Shaping a nanobody to a helical face of a Nitrosopumilus protein

The chemical problem at this site is a strip of hydrocarbon with charges of both signs along its edges. A binder has to cover the nonpolar helical surface while accommodating the acids and bases beside it, which are costly to strip of water unless they find partners. The target is a Nitrosopumilus output domain-containing protein from the TACK group, possibly just one domain of it, and the binder is a 122-residue nanobody. Every structure and verdict here is a computer model's reading of the interface, with nothing measured at the bench.

Target sequence: MENYTVKRALVAVIIERTLNEFGKAEYREVENRLESEYGIYFTDCLENPEYFKRVIQDIYGNAHKQILEKINDYLGELREQKDYSDFIKILEHTN

Starting nanobody: QVQLQESGGGLVQAGGSLRLSCAASGNTRDIEISGWYRQAPGKEREFVAGILRNGRTFYADSVKGRFTISRDNAKNTVYLQMNSLKPEDTAVYYCAVVKLHDGLVPRLHEYWGQGTQVTVSS

Here is the predicted structure of the unmutated complex.
Amino acid sequence: MENYTVKRALVAVIIERTLNEFGKAEYREVENRLESEYGIYFTDCLENPEYFKRVIQDIYGNAHKQILEKINDYLGELREQKDYSDFIKILEHTN
Amino acid sequence: QVQLQESGGGLVQAGGSLRLSCAASGNTRDIEISGWYRQAPGKEREFVAGILRNGRTFYADSVKGRFTISRDNAKNTVYLQMNSLKPEDTAVYYCAVVKLHDGLVPRLHEYWGQGTQVTVSS
């Protein structure tokens, strides 16, 4: 079973890869907003999905749904594990 | 598509040091994470240390300050320097890497070595 630190790293790599695919300027803005507003980094997004969700919604608007789709695709079968599935459910939840 | 070979394990007295190596061959481009895991007899495999493509490192709490992961890209080799070894560090140590494939169906792939035994005597 994977250690939680490894899961944090995997989620961070997937997020970074996905955001760079949508644009380096926006990737950097997400990085800066996470740090300035919440004091967190991409390696903290697994345990802080609400903060990550708010930042990508603000920066990307409706396009954040395409970001979630790509993250979901990279995770693949890992979504069967509770930590990853809980993360995705929070990101997909509409208030 | 990636083959990993660990080396450098052995028997060492408590307080001693060892350096593990993990040589990667095959399609080693676009490895996103490289890392070390360990499994002691009767216990589950646990994460030890990892290094990202961008050079950032992460450690399990039990090894912080004692172990250092590093990478030599020219040799496609990842190292684990283990200092101040304790009997509880006794385990088979495995190298692992993660690649992300961005094709028609993006996917994450993990590759594992066969393991190298580390035994720390009191």

Numbering runs sequentially along each chain, without an antibody numbering scheme. At the start, the binder's Ile33 and Leu100 cover the target's nonpolar strip from Ala9 to Ile14, its Leu108 and Pro106 reach the helical stretch from Lys70 to Leu78, and its Phe47 and Phe58 sit near the target's N-terminus. Each round alters the binder and is compared with the baseline, the best design so far.

Round 1. With p.Glu32Asp + p.Ile33Asn + p.Tyr59Asn + p.Leu100Phe, predicted affinity is far lower, and no reliable binding mode emerges. In the baseline, Glu32 of CDR1 forms a salt bridge with target Arg17, and its neighbor Ile33 rests on target Ala9, Leu10 and Val13. Leu100 of CDR3 lies against target Val13, Ile14, Arg17 and Tyr74, while Tyr59 of CDR2 has no regular partner. A shorter acid, an amide on a nonpolar patch and a bulky ring could each do harm, but their effects cannot be separated.

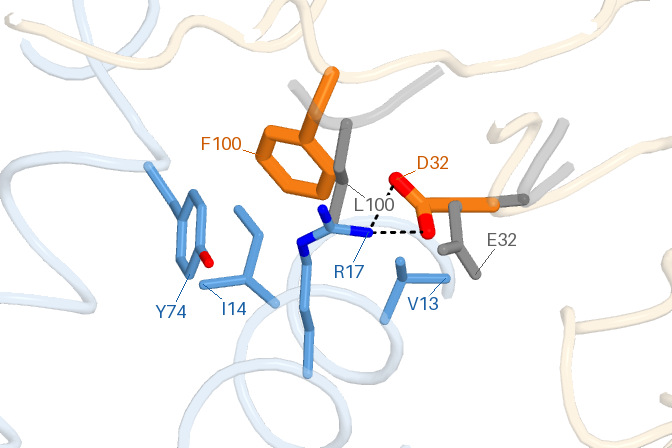
Substitutions p.Leu100Phe + p.Glu32Asp beside target Val13, Ile14, Arg17 and Tyr74, with old side chains gray, new ones orange and target residues blue. These views use one predicted model apiece and draw its polar contacts as dashes; only those that persist from model to model count as bonds in the text.

Round 2. The set p.Asn54Leu + p.Tyr59Leu + p.Arg107Asn + p.Leu108Phe leaves the score about level, so the baseline stands. In CDR2, Leu54 settles against target Glu16, which Asn54 only grazed, and the unchanged Arg56 picks up target Tyr41. Position 59 still has no steady partner. In CDR3, Asn107 gives up the salt bridge to target Glu77, and Phe108 keeps target Leu10 but trades Leu78 for Ile14. Binder Leu100 loses that same Ile14, and binder Asp102 moves away from both Lys70 and Glu21 of the target. Gains and losses may simply cancel.

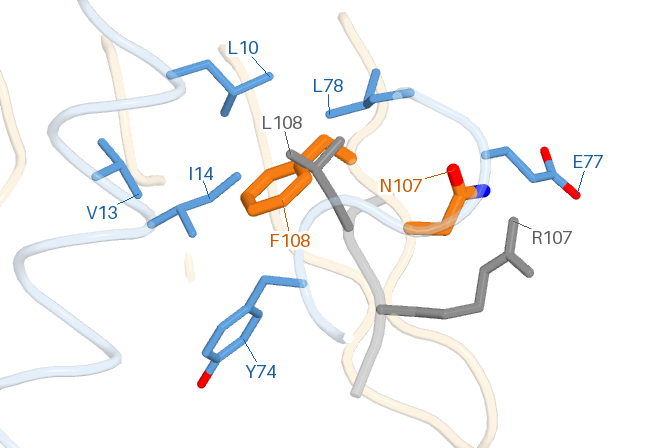
Substitutions p.Leu108Phe + p.Arg107Asn near target Leu10, Ile14, Glu77 and Leu78.

Round 3. On its own, p.Glu32Tyr is inferior by the score, and the complex can no longer be placed with confidence. Glutamate offers its methylenes to target Val13 and its carboxylate to target Arg17. Tyrosine could supply nonpolar surface, but it is bulkier and uncharged, so the lost salt bridge is a plausible cause.

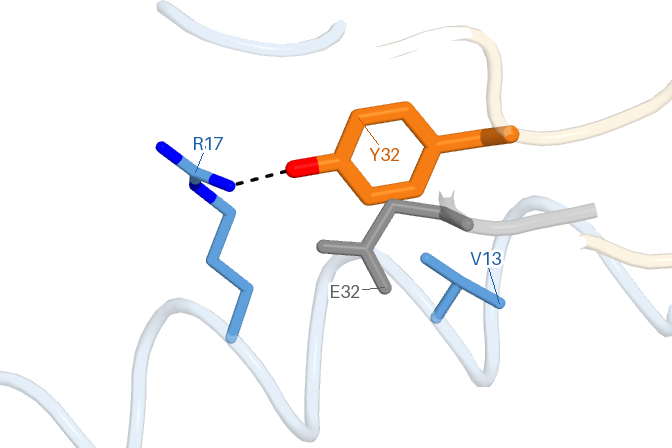
Substitution p.Glu32Tyr beside target Val13 and Arg17.

Round 4. The modelled interface deteriorates with p.Asp102His, and the pose becomes uncertain. Asp102 occupies a mixed environment, paired with target Lys70 but close to the like charge of target Glu21. Histidine removes both the attraction and the repulsion while adding a ring, which may fit this polar corner poorly.

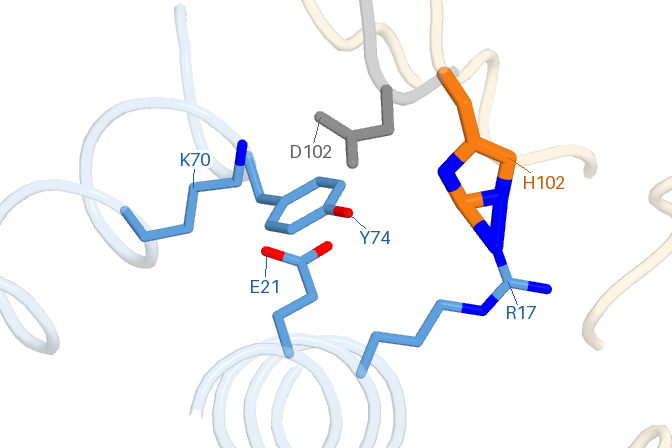
Substitution p.Asp102His among target Arg17, Glu21, Lys70 and Tyr74.

Round 5. Combining p.Ile33Pro + p.Leu100Asn + p.Pro106Asn + p.Leu108Ile gives a far lower predicted affinity, with no dependable pose. All the replaced residues provide packing: Ile33 and Leu100 around target Val13, Pro106 on target Lys70, Asp73 and Tyr74, and Leu108 on target Leu10 and Leu78. The asparagines put polar groups where hydrocarbon was, and removing one proline while adding another may disturb the backbone. No single substitution can be assigned the loss.

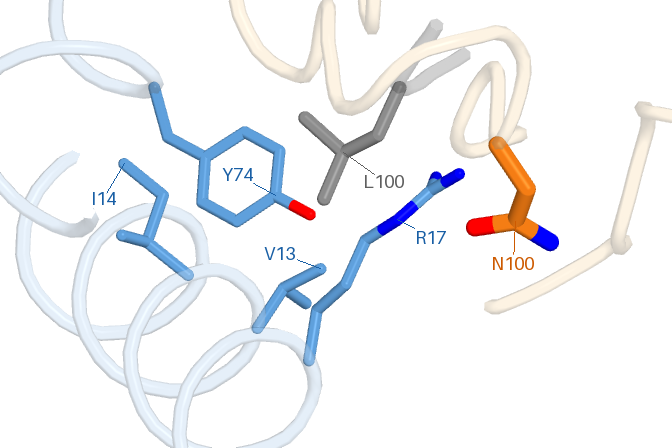
Substitution p.Leu100Asn against target Val13, Ile14, Arg17 and Tyr74.

Round 6. By the score, p.Leu108Ser alone is inferior, and its binding mode is unresolved. Leucine here spans target Leu10 and Leu78. Serine is probably too small and too polar to cover them, since neither side chain offers a hydroxyl anything to bond with.

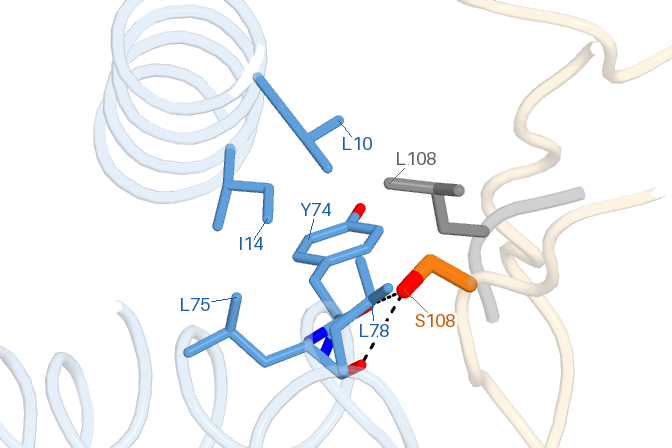
Substitution p.Leu108Ser near target Leu10, Ile14, Tyr74 and Leu78.

Round 7. Predicted affinity is lower for p.Asn54Arg + p.Arg56Ser + p.Val98Leu + p.Asp102Thr, which also lacks a trustworthy pose. Asn54, Arg56 and CDR3's Val98 only brush target Glu16, Thr43 and Leu10, respectively. Threonine at 102 cannot keep the salt bridge to target Lys70, but that bridge also disappears in round 2 with no net penalty. The old contacts do not identify the cause.

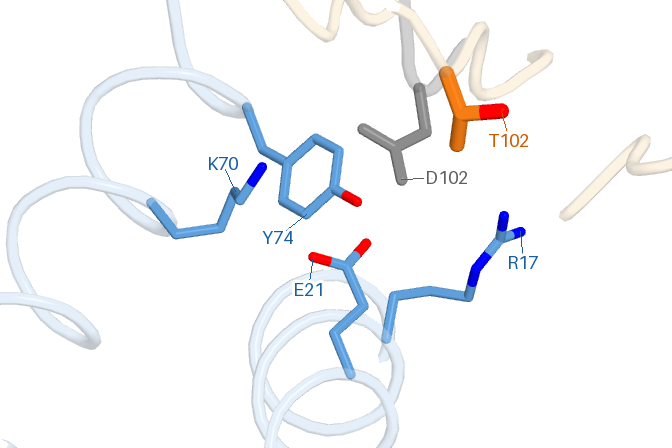
Substitution p.Asp102Thr among target Arg17, Glu21, Lys70 and Tyr74.

Round 8. With p.Asp102Ser, the modelled interface improves, and this design becomes the baseline. Serine gives up the bridge to target Lys70, escapes the repulsion from target Glu21 and forms a hydrogen bond to target Arg17. Removing the acid cannot be the whole explanation, because histidine does that too and fares worse. A small hydroxyl side chain seems to fit here. Threonine, tried only alongside other substitutions, is not a clean comparison.

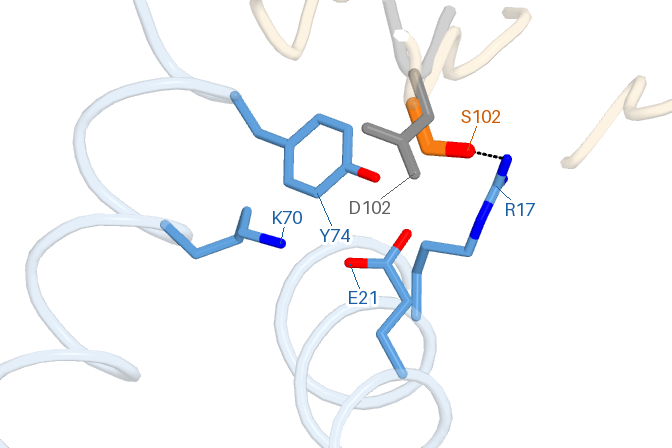
Substitution p.Asp102Ser among target Arg17, Glu21, Lys70 and Tyr74.

Round 9. Adding p.Leu52Arg makes predicted affinity higher, and it is carried forward with Ser102. Leu52 in CDR2 hardly reaches target Ala9 and Val13. Arginine lies along Val13 and extends to a salt bridge with target Glu16, while binder Leu100 regains firm contact with Val13. A long aliphatic stem with a charged tip appears well suited to the border between a nonpolar strip and an acid.

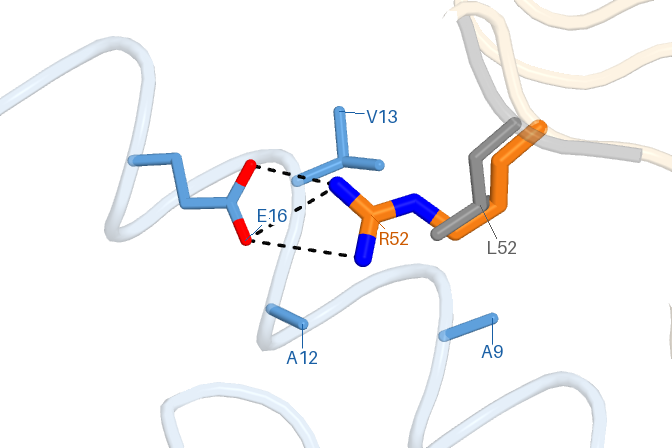
Substitution p.Leu52Arg beside target Ala9, Ala12, Val13 and Glu16.

Round 10. The substitution p.Leu108Val makes no appreciable difference to the score, so the baseline keeps leucine. Valine touches target Leu10 and Leu78 just as leucine does. Set beside the serine result, this suggests that nonpolar character matters more here than exact length.

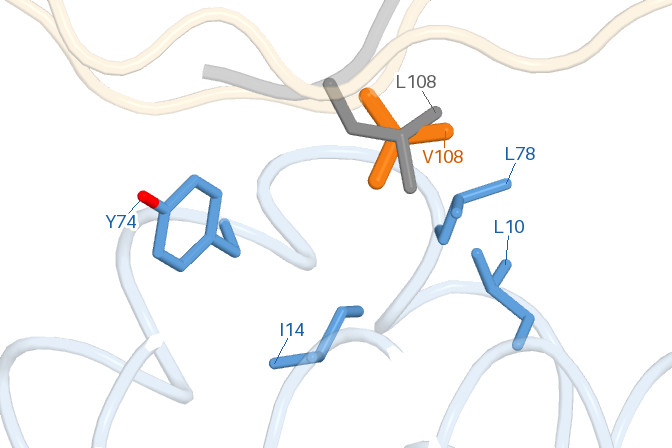
Substitution p.Leu108Val near target Leu10, Ile14, Tyr74 and Leu78.

Round 11. The design carrying p.Asp30Asn + p.Arg56Val + p.Phe58Leu + p.Arg107Val is inferior by the score. Position 30 in CDR1 skims target Arg17 before and after, and Val56 loses a faint contact with target Thr43. Arg107, which in this baseline only grazes target Asp73 and Tyr74, becomes a valine that grazes Tyr74 alone. The clearest change is in CDR2, where Leu58 retains target Thr5 and Ala9 but loses Val6. The missing ring may matter, though it is not tested separately.

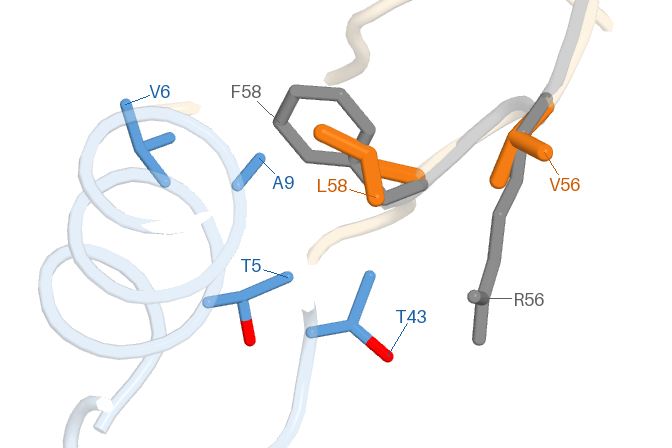
Substitutions p.Phe58Leu + p.Arg56Val near target Thr5, Val6, Ala9 and Thr43.

Round 12. Taken singly, p.Val98Leu lowers predicted affinity. Valine lightly touches target Met1 and Leu10, whereas leucine holds neither steadily. Binder Ile33 also loses target Leu10, and binder Leu100 loses target Val13. The longer side chain probably unsettles its neighbors, so a residue with little direct contact can still shape the interface. It may have contributed to the loss in round 7.

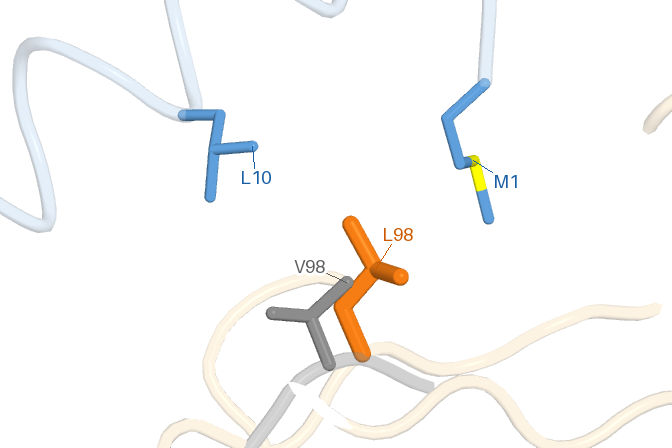
Substitution p.Val98Leu beside target Met1 and Leu10.

Round 13. After p.Glu110Asp, the modelled interface deteriorates. In the baseline, Glu110 of CDR3 rests against target Met1, while aspartate makes no lasting contact. The charge is unchanged, which points to the missing methylene and shorter reach.

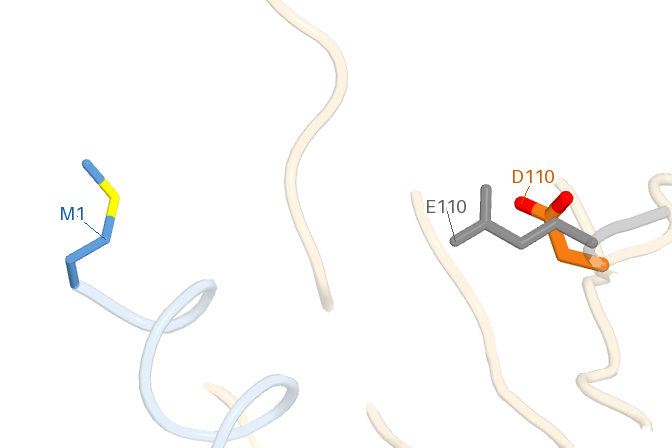
Substitution p.Glu110Asp beside target Met1.

Round 14. The combination p.Arg52Gln + p.Phe58Trp + p.Arg107Phe + p.Glu110Asp is far inferior by the score, and no convincing pose remains. Glutamine cannot keep Arg52's salt bridge to target Glu16, and tryptophan needs more room over target Thr5, Val6 and Ala9. Phe107 replaces a marginal contact, and Asp110 is already unfavorable alone. Several penalties probably add up, in unknown proportions.

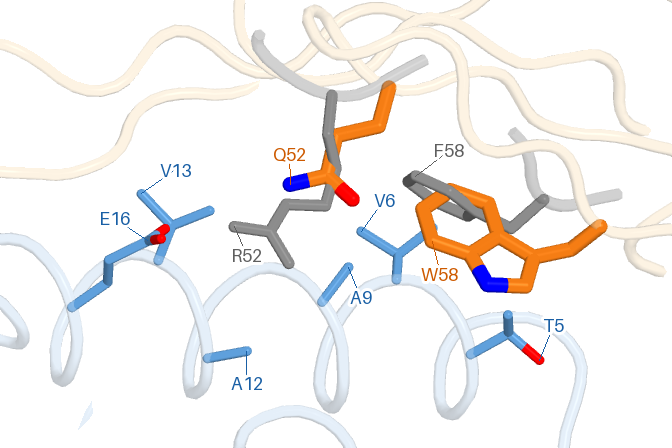
Substitutions p.Phe58Trp + p.Arg52Gln along target Thr5, Val6, Ala9, Val13 and Glu16.

Round 15. Predicted affinity is far lower with p.Ile33Val + p.Arg56His + p.Ser102Lys + p.Leu108Tyr, and the nanobody shifts on the target. Val33 keeps only target Ala9, losing Leu10 and Val13. Lys102 finds no steady partner where serine, in this baseline, hydrogen-bonds to target Arg17, Glu21 and Tyr74. Tyr108 holds target Leu10 but swaps Leu78 for Val6, and His56 leaves Thr43 for Tyr41. Elsewhere, binder Glu32 loses its bridge to target Arg17, and framework Phe47 lets go of target Asn3 and Val6, which binder Tyr37 and Val98 respectively take up. The new contacts apparently fail to compensate, and which substitution drives the shift is unclear.

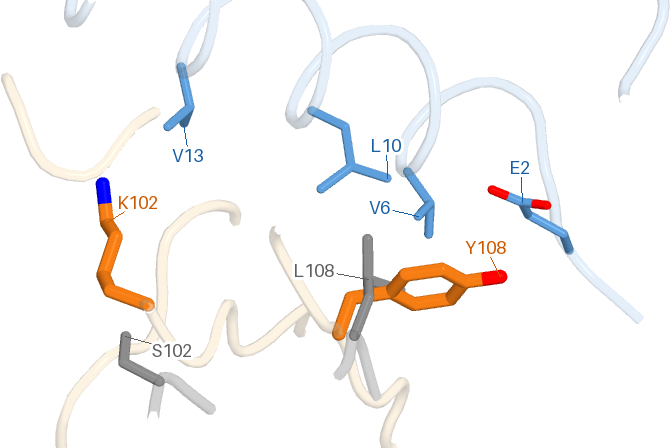
Substitutions p.Leu108Tyr + p.Ser102Lys, with the old binder laid onto the new pose and target Glu2, Val6, Leu10 and Val13 drawn.

Round 16. With p.Thr57Ala + p.His101Ile + p.Leu108Val + p.His109Glu, the modelled interface improves, and all four are adopted. Val108 preserves the packing on target Leu10 and Leu78. Position 57 in CDR2 and position 109 in CDR3 have no steady target contact before or after, and Ile101 merely brushes target Tyr74, where histidine also brushed Arg17. The contacts do not explain the gain. Valine alone is neutral in round 10, so the other substitutions or the combination may act through loop shape or charge.

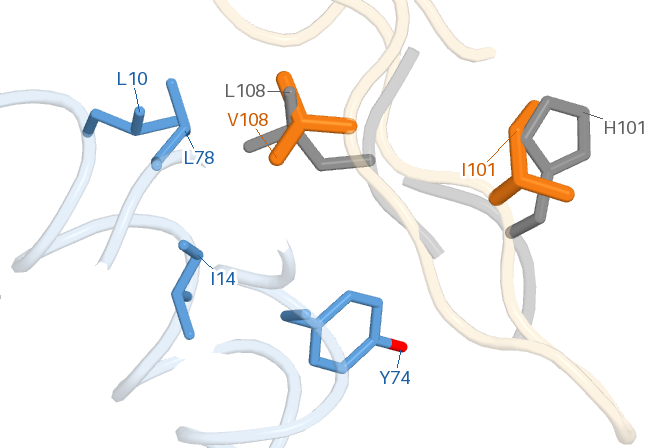
Substitutions p.Leu108Val + p.His101Ile near target Leu10, Ile14, Tyr74 and Leu78.

The best design overall is that of round 16, carrying p.Leu52Arg + p.Thr57Ala + p.His101Ile + p.Asp102Ser + p.Leu108Val + p.His109Glu. Its predicted affinity is far higher than the starting nanobody's, and its interface is modelled with confidence, although binder Arg53 sits near the like charge of target Arg17.

Final nanobody: QVQLQESGGGLVQAGGSLRLSCAASGNTRDIEISGWYRQAPGKEREFVAGIRRNGRAFYADSVKGRFTISRDNAKNTVYLQMNSLKPEDTAVYYCAVVKLISGLVPRVEEYWGQGTQVTVSS

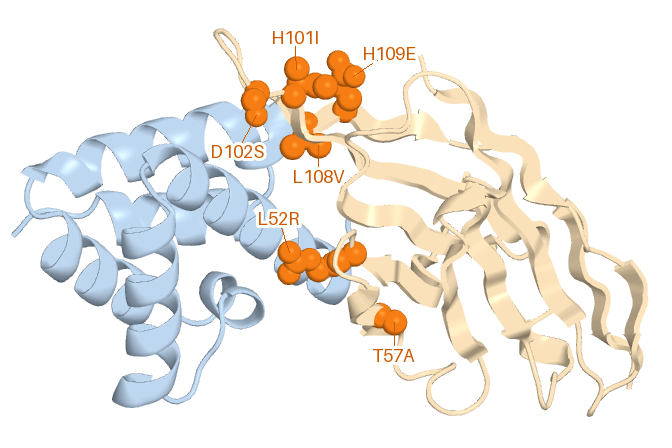
The final complex, with the target pale blue, the binder pale orange and side chains that differ from the start as orange spheres.

For this target, the predictions favor a nonpolar center with polar partners at its edges. In the center, binder Ile33 and Leu100 cover the strip around target Val13, and leucine or valine at 108 spans target Leu10 and Leu78. Binder Pro106 rests on target Tyr74, and Phe47 and Phe58 cover target Val6. Evidence for positions 33, 58, 100 and 106 comes only from contacts and grouped substitutions, and Phe47 is never varied.

At the edges, the models prefer glutamate at binder position 32 for target Arg17, arginine at 52 for target Glu16, and a small serine at 102 among target Arg17, Glu21 and Tyr74. Near target Met1, they favor a compact valine at 98 and the full length of glutamate at 110. They argue against a small polar residue at 108, an aromatic in place of the acid at 32, extra length at 98, and an acid or bulky side chain at 102.